# Side-chain replacements in a minibinder against an Enterococcus PTS EIIA protein

The target is a PTS EIIA type-1 domain-containing protein from Enterococcus.

Target sequence: MFFNKKKKNETIYNPINGTLKELAQVSDPVFSEKMMGDGFAVIPKEGVLYSPVNGTVSSVFPTKHAVGITTKTGLDVLIHIGIDTVELNGAPFEIFVKEGDAVTPETQLATINLPLLAEKEKESDVMIIFTNMDAIKSIDLKITGDSLHATELGTVVTK

Starting binder sequence: SKEIYEDFKELVSKGKPSDEELEAFIEKYLEELKNDPQLADMFSKLFYYYSRKVHALFVLLVQ

Structure prediction before any mutation:
Amino acid sequence: MFFNKKKKNETIYNPINGTLKELAQVSDPVFSEKMMGDGFAVIPKEGVLYSPVNGTVSSVFPTKHAVGITTKTGLDVLIHIGIDTVELNGAPFEIFVKEGDAVTPETQLATINLPLLAEKEKESDVMIIFTNMDAIKSIDLKITGDSLHATELGTVVTK
Amino acid sequence: SKEIYEDFKELVSKGKPSDEELEAFIEKYLEELKNDPQLADMFSKLFYYYSRKVHALFVLLVQ
């Protein structure tokens, strides 16, 4: 076999110190109904956000509440910070990456002002969403309990 | 109806749809979206994510 088909596995890492949460448990139906795709969430205990994958930044939203990353296996990953946080026009967020940047699970994407989110009465859930579900063969993630950033959660297998 | 949810998930399953595909979706469900403000609010957030142009059109037509 001269073609290596085994590079269809994408390892997924916890991007932020906090408590892992199933996407179905998120309060906003945009996420709990998986309208943009399957994934998971983290209730952050600390405000330093890392990449959940090895990949390339595909987008940074103008309001700084979301970052897109594409992997070499063709998986599209959206990181969405908080619920209804677009309304804060970037105030809680400092983004350290730009479109085209290579990222790893040790790359800091952003800082999150968690006290400001609490003051504005915004839920701080960080959602990790796989936005091209048609490209995915299987998702096998362990989403339970407290987790440190860069902890391996499992794999996504692409078609 | 929940048909709108399943149709939207299929629409975006390949990644970002074209503006034309999003506009066709709005036309298909326009009456349902006009008559259900909570549904309209949810789809306003979804369209904002996928296309600012389509989001602006949606606000004009529905909200």

All structures and effects on binding described here are computed by a structure prediction model, so they are presumably sensible estimates, but none has been measured.

1. The first candidate changes tyrosine 49 to isoleucine in the binder's third helix, and predicted affinity decreases sharply relative to the starting design. Like the tyrosine, Ile49 rests against target Met36, Phe61 and Leu78, and it adds a backbone hydrogen bond to target His65. These contacts do not explain the loss. The binder adopts a different pose, however, so the cost may lie in how this sequence sits on the target as a whole. The starting design is retained.

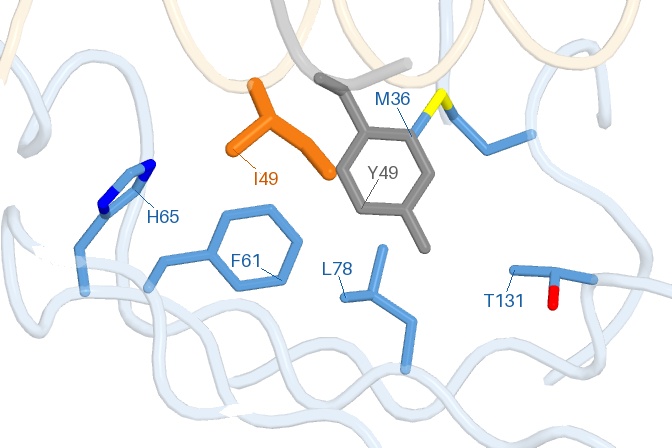
Tyrosine 49 to isoleucine, with the old side chain in gray, the new one in orange, and target Met36, Phe61, His65, Leu78 and Thr131 in blue. The close-ups each come from a single predicted structure, whose polar contacts are dashed; the text follows the consensus of the predictions, so the two can differ.

2. Changing tyrosine 48 to leucine, also in the third helix, leaves the modelled interaction about as strong as before. The tyrosine lies against target Val86, whereas the smaller leucine only grazes it. That contact therefore seems to contribute little, and the replacement is not kept.

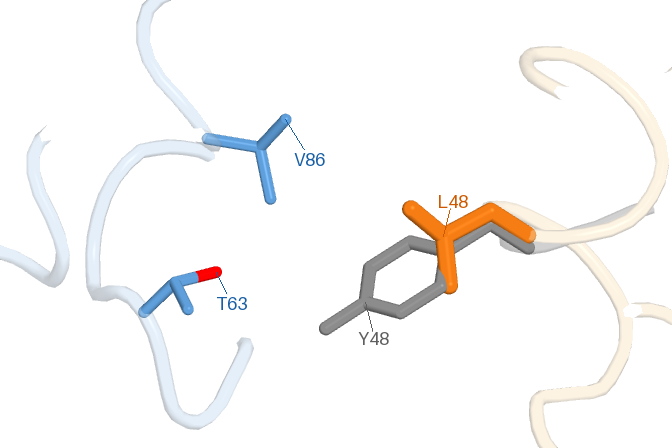
Tyrosine 48 to leucine, shown with target Thr63 and Val86.

3. Aspartate 41 to lysine in the third helix, together with leucine 60 to serine in the fourth, is expected to help. Neither position has a lasting contact with the target before or after, so contacts offer no explanation. A more positive binder may suit the acidic residues of the site, or serine may suit an exposed position, but the two effects cannot be separated. This candidate becomes the best design so far.

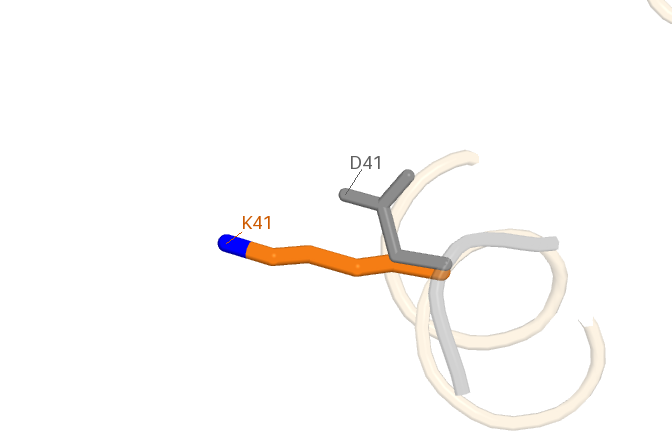
Aspartate 41 to lysine, with no target residue near enough to be drawn.

4. With tyrosine 5 to lysine in the first helix, predicted affinity increases. The tyrosine lies against target Glu33 and Met35. Lysine keeps the contact with Met35 and forms a salt bridge with Glu33, while binder Met42 also comes to touch Met35. Lysine probably fits because it offers a hydrocarbon stem to the methionine and a positive tip to the carboxylate. The replacement is carried forward.

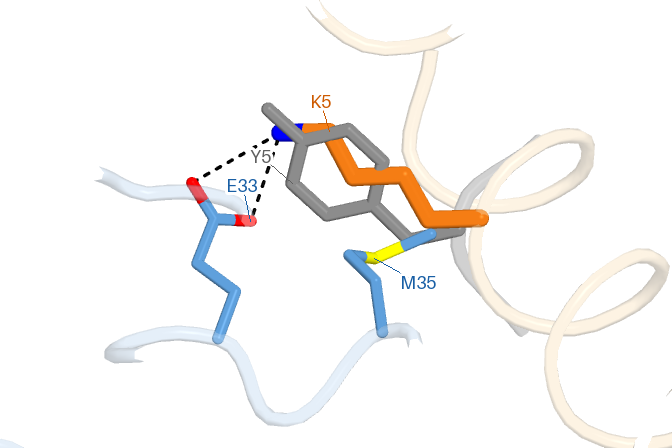
Tyrosine 5 to lysine, beside target Glu33 and Met35.

5. A candidate carrying tyrosine 50 to valine in the third helix is less likely to bind, by the model. Tyr50 reaches target Met36, but the short, branched valine finds no stable partner, and binder Lys14 also loses its packing against target Asp134. Covering Met36 appears to require a longer side chain, and the tyrosine stays.

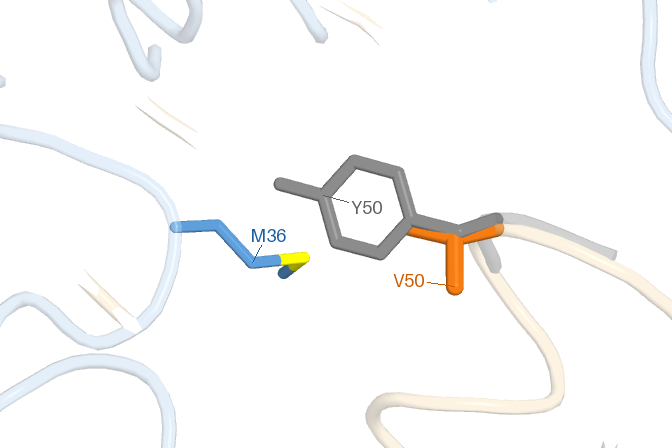
Tyrosine 50 to valine, shown with target Met36.

6. Serine 13 to lysine at the end of the first helix is paired with leucine 61 to isoleucine in the fourth, and predicted affinity is essentially unchanged. Binder residue 13 hydrogen bonds to target Met133 and Asp134, backbone to backbone, with either side chain, which probably explains its tolerance. Position 61 makes no consistent contact in either form. Neither replacement is adopted.

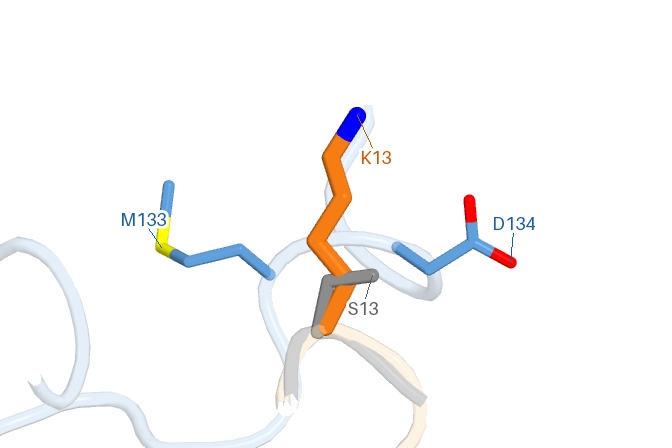
Serine 13 to lysine, alongside target Met133 and Asp134.

7. When methionine 42 to leucine and lysine 45 to asparagine are combined in the third helix, the modelled interaction gets weaker. Leu42 still touches target Pro29 but trades Met35 for Val30. Lys45 forms salt bridges with target Asp28 and Asp84 and lies along Val30, whereas the shorter, neutral asparagine only brushes Val30. Loss of the charge pairing is a plausible cause, although neither replacement is tested alone. Both are dropped.

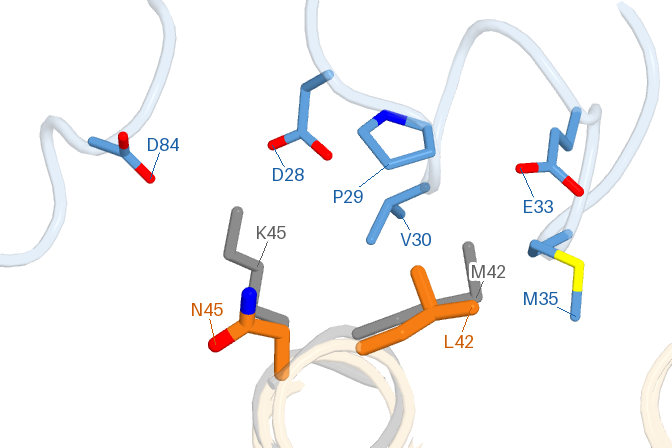
Methionine 42 to leucine and lysine 45 to asparagine, among target Asp28, Pro29, Val30, Glu33, Met35 and Asp84.

8. Lysine 5 to valine and lysine 9 to valine, both in the first helix, are together expected to hurt severely. The valines still touch target Met35, but neither the salt bridge from Lys5 to target Glu33 nor the hydrogen bond from Lys9 to that residue's backbone survives. Binder Phe8 also loses contact with Met35. Nonpolar contact alone seems insufficient to hold this helix, and the lysines remain.

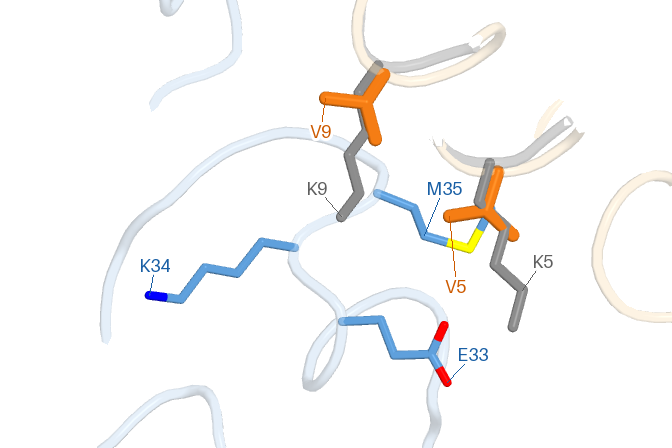
Lysine 5 to valine and lysine 9 to valine, with target Glu33, Lys34 and Met35.

9. This candidate changes glycine 15 to leucine in the loop after the first helix, and predicted affinity decreases greatly. The glycine makes only glancing contact with target Thr131 and Asn132, and leucine makes no steady contact, a difference too small to explain the result. Glycine may allow a backbone turn or a close approach that a side chain would prevent. It is retained.

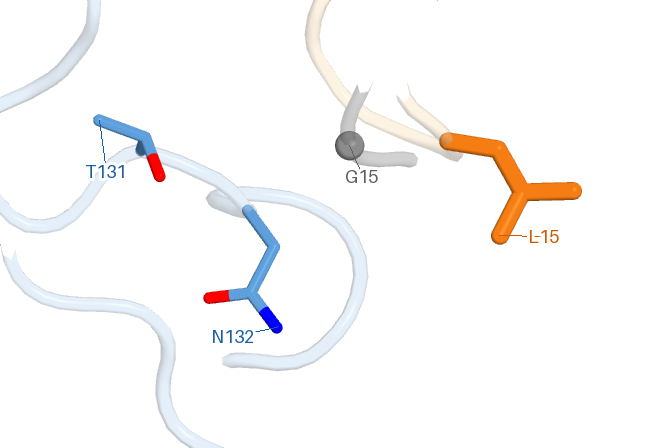
Glycine 15 to leucine, near target Thr131 and Asn132.

10. Serine 13 to lysine, glycine 15 to glutamate, methionine 42 to tyrosine and tyrosine 49 to phenylalanine give a candidate that is far less likely to bind, by the model. Yet the third helix gains contacts. Tyr42 adds target Val30 and Glu33, hydrogen bonding to the latter, Phe49 adds target His80, and binder Tyr48 bonds to target Thr63. Meanwhile Lys13 touches target Asp134 but loses the backbone bond to Met133, and Glu15 has no stable partner. Removal of the glycine is a reasonable suspect, given candidate 9, but is not isolated here. The whole set is discarded.

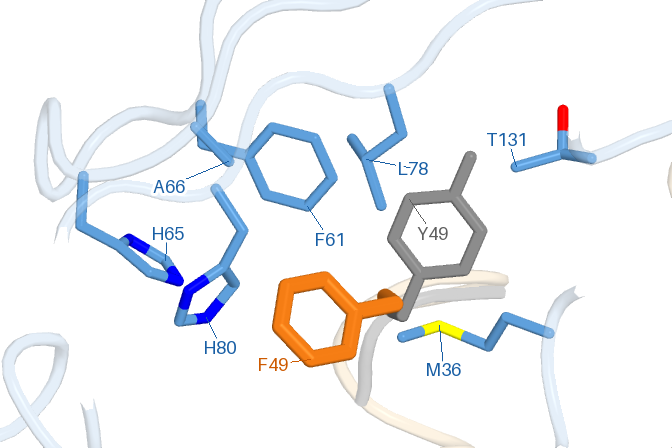
Tyrosine 49 to phenylalanine, with target residues including Met36, Phe61, Leu78 and His80.

11. With phenylalanine 8 to isoleucine in the first helix and lysine 14 to tyrosine in the following loop, the modelled interaction gets much weaker. Phe8 presses against target Met35, which isoleucine scarcely reaches, and binder Lys5 loses its contact with Met35 too. Tyr14 touches target Asp134 as the lysine does. The contacts suggest that uncovering Met35 is the cost, though the tyrosine may share responsibility. Neither replacement is kept.

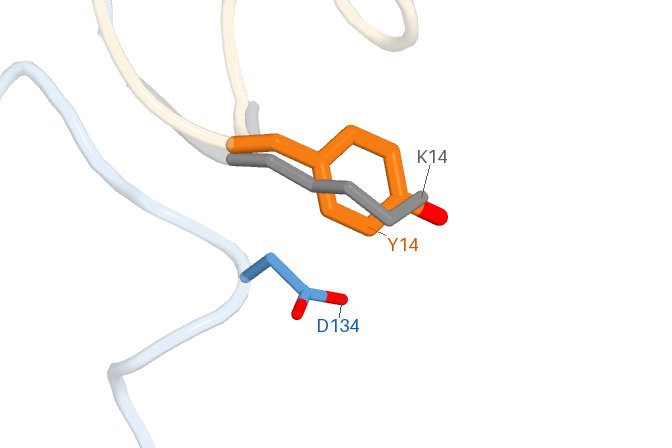
Lysine 14 to tyrosine, next to target Asp134.

12. Serine 13 to alanine, lysine 14 to glutamine, tyrosine 48 to histidine and tyrosine 49 to isoleucine are made together, and predicted affinity increases. Ala13 preserves the backbone bonds to target Met133 and Asp134 and adds packing against Asp134, which Gln14 also continues to touch. His48 only skims target Val86, while Ile49 keeps target Met36 and Phe61 but gives up Leu78. Alanine may settle the end of the first helix, but no single replacement can be credited. The contrast with candidate 1 suggests that the effect of Ile49 depends on the surrounding sequence. All four enter the best design so far.

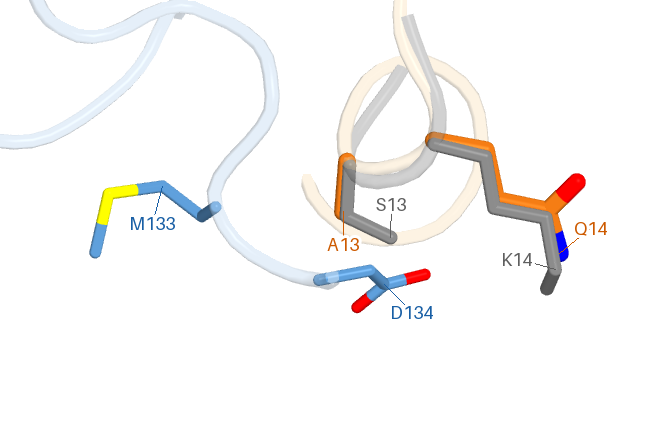
Serine 13 to alanine and lysine 14 to glutamine, beside target Met133 and Asp134.

13. Combining lysine 5 to alanine with methionine 42 to phenylalanine is expected to hurt. Ala5 still touches target Met35 but loses both the packing and the salt bridge with Glu33. Phe42 keeps target Pro29 and Met35 and adds Val30. The extra nonpolar contact may fail to make up for the lost charge pair, or the ring may carry a cost of its own. The candidate is set aside.

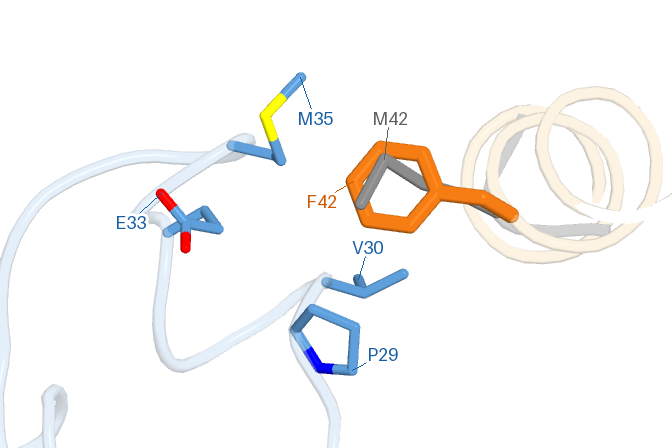
Methionine 42 to phenylalanine, with target Pro29, Val30, Glu33 and Met35.

14. Isoleucine 49 to valine makes no appreciable difference to predicted affinity. Valine is one carbon smaller but meets the same target residues, Met36 and Phe61. In this background a compact, branched hydrophobic side chain appears sufficient for the patch. The best design so far keeps Ile49.

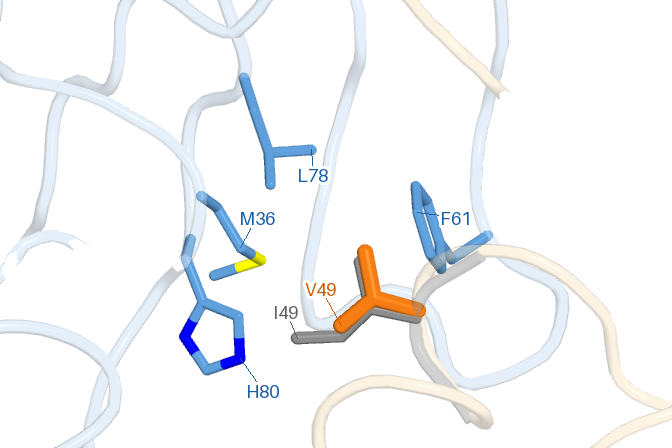
Isoleucine 49 to valine, among target Met36, Phe61, Leu78 and His80.

15. A candidate with alanine 13 to glutamate, glutamine 14 to histidine, methionine 42 to isoleucine and leucine 46 to tryptophan is much less likely to bind, by the model. It cannot be placed reliably on the target, so its contacts are unknown. In the best design so far, Leu46 of the third helix nestles among target Val30, Met35 and Met36, where tryptophan may be too bulky. Glu13 could also bring a negative charge close to target Asp134. Both explanations are conjectural, and none of the replacements is retained.

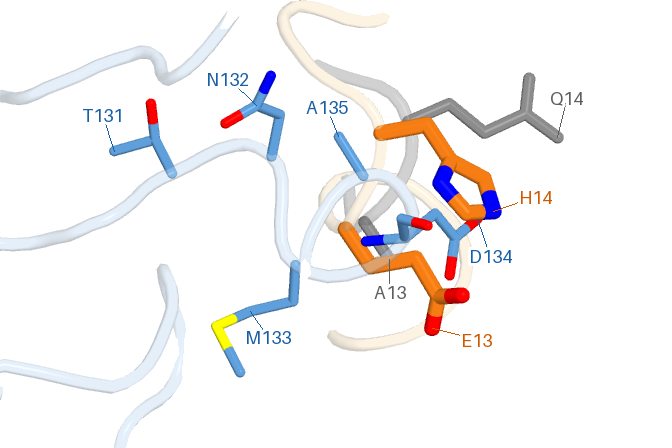
Alanine 13 to glutamate and glutamine 14 to histidine, laid onto the earlier design's pose beside target Thr131, Asn132, Met133, Asp134 and Ala135.

16. Aspartate 7 to glutamate, alanine 13 to arginine, histidine 48 to tyrosine and serine 60 to glutamate together leave the modelled interaction at about the same strength. Arg13 keeps the backbone bonds and adds a salt bridge to target Asp134 and packing against Met133. Tyr48 hydrogen bonds to target Thr63 and lies against His65 and Val86. Binder positions 7 and 60 remain without steady partners. The new contacts may be worth little, or be offset by the other replacements, and the set is not carried forward.

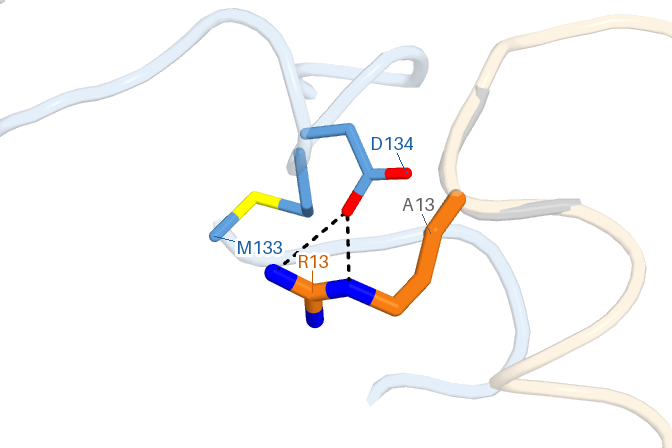
Alanine 13 to arginine, shown with target Met133 and Asp134.

17. With glutamine 14 to lysine in the loop and alanine 56 to phenylalanine in the fourth helix, predicted affinity holds roughly level. Gln14 rests against target Asp134, whereas lysine only brushes Asn132 and Asp134 and forms no salt bridge. Position 56 does not engage the target with either side chain. A positive charge at position 14 seems unnecessary, and neither replacement is adopted.

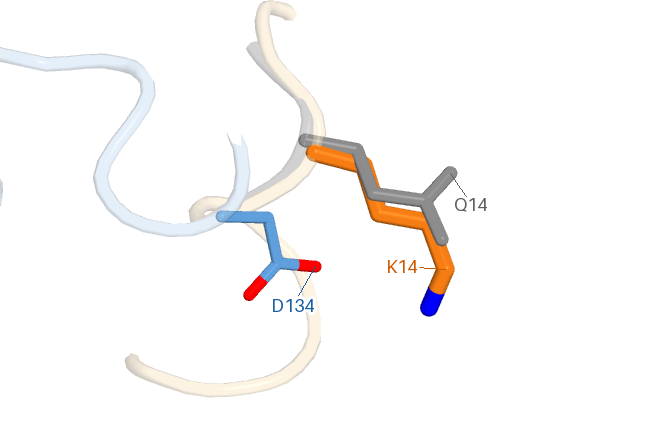
Glutamine 14 to lysine, near target Asp134.

18. Lysine 5 to tyrosine, paired with tyrosine 50 to glutamate, is expected to hurt greatly. Tyr5 keeps target Met35 but loses Glu33, undoing the salt bridge of candidate 4. Glu50 hardly reaches target Met36 and Phe61 and places a charge beside these nonpolar residues. Binder Ile49 loses target Phe61, although His48 gains packing against target Val86. Candidates 4 and 5 suggest that both replacements contribute, and both are dropped.

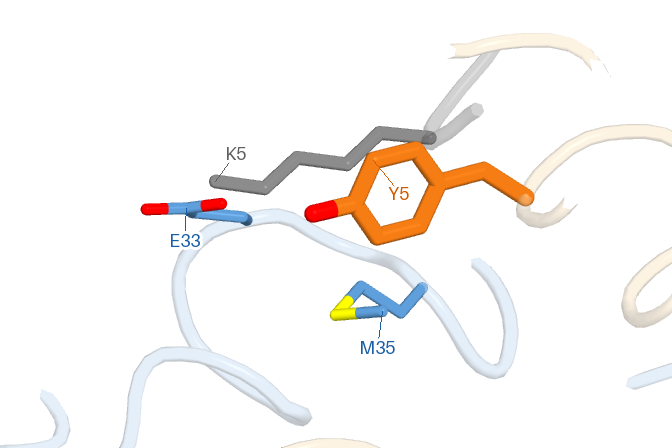
Lysine 5 to tyrosine, beside target Glu33 and Met35.

19. When lysine 5 to tyrosine is combined with lysine 45 to asparagine, predicted affinity decreases steeply. The model finds no dependable arrangement for the complex, so new contacts cannot be described. The replaced lysines supply the salt bridges to target Glu33, Asp28 and Asp84, and removing them plausibly loosens the first and third helices at once. The best design so far is unchanged.

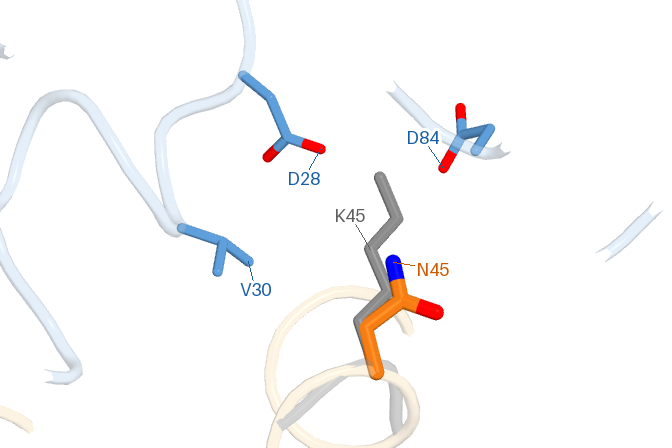
Lysine 45 to asparagine, laid onto the earlier design's pose with target Asp28, Val30 and Asp84.

The best design overall is candidate 12. It differs from the start by tyrosine 5 to lysine, serine 13 to alanine, lysine 14 to glutamine, aspartate 41 to lysine, tyrosine 48 to histidine, tyrosine 49 to isoleucine and leucine 60 to serine. Its predicted affinity is far higher than that of the starting design, and its interface is modelled with confidence.

Final binder sequence: SKEIKEDFKELVAQGKPSDEELEAFIEKYLEELKNDPQLAKMFSKLFHIYSRKVHALFVSLVQ

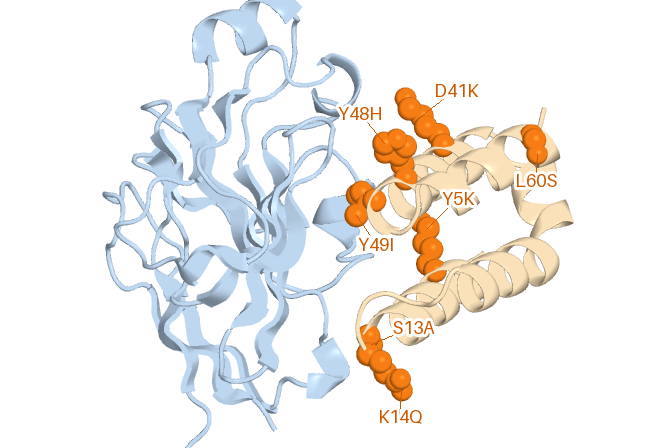
The whole final complex, with the target in pale blue, the binder in pale orange and the side chains that differ from the start as orange spheres.

The predictions favor a binder that covers the target's nonpolar patch of Pro29, Val30, Met35, Met36 and Phe61 and pairs lysines with the acidic residues around it. Binder Phe8, Met42, Phe43 and Leu46 supply hydrophobic side chains around target Met35, and Tyr50 provides the aromatic reach to target Met36. In the final background, either isoleucine or valine serves at position 49. Binder Lys5 and Lys9 hold target Glu33 through its side chain and backbone respectively, while Lys45 pairs with target Asp28 and Asp84.

Binder position 13 works mainly through its backbone, and the model accepts small or positively charged residues there, with glycine favored at position 15. Positions 14 and 48 allow some variety. The predictions argue against removing the lysines at positions 5, 9 and 45, or placing a short or acidic residue at position 50. Less certainly, since these were tried only in combination, they disfavor a smaller residue at position 8, an acid at position 13 and tryptophan at position 46. Preserving the salt bridges and the cover over the target's methionines appears to matter more to predicted affinity than adding contacts at the edge of the site.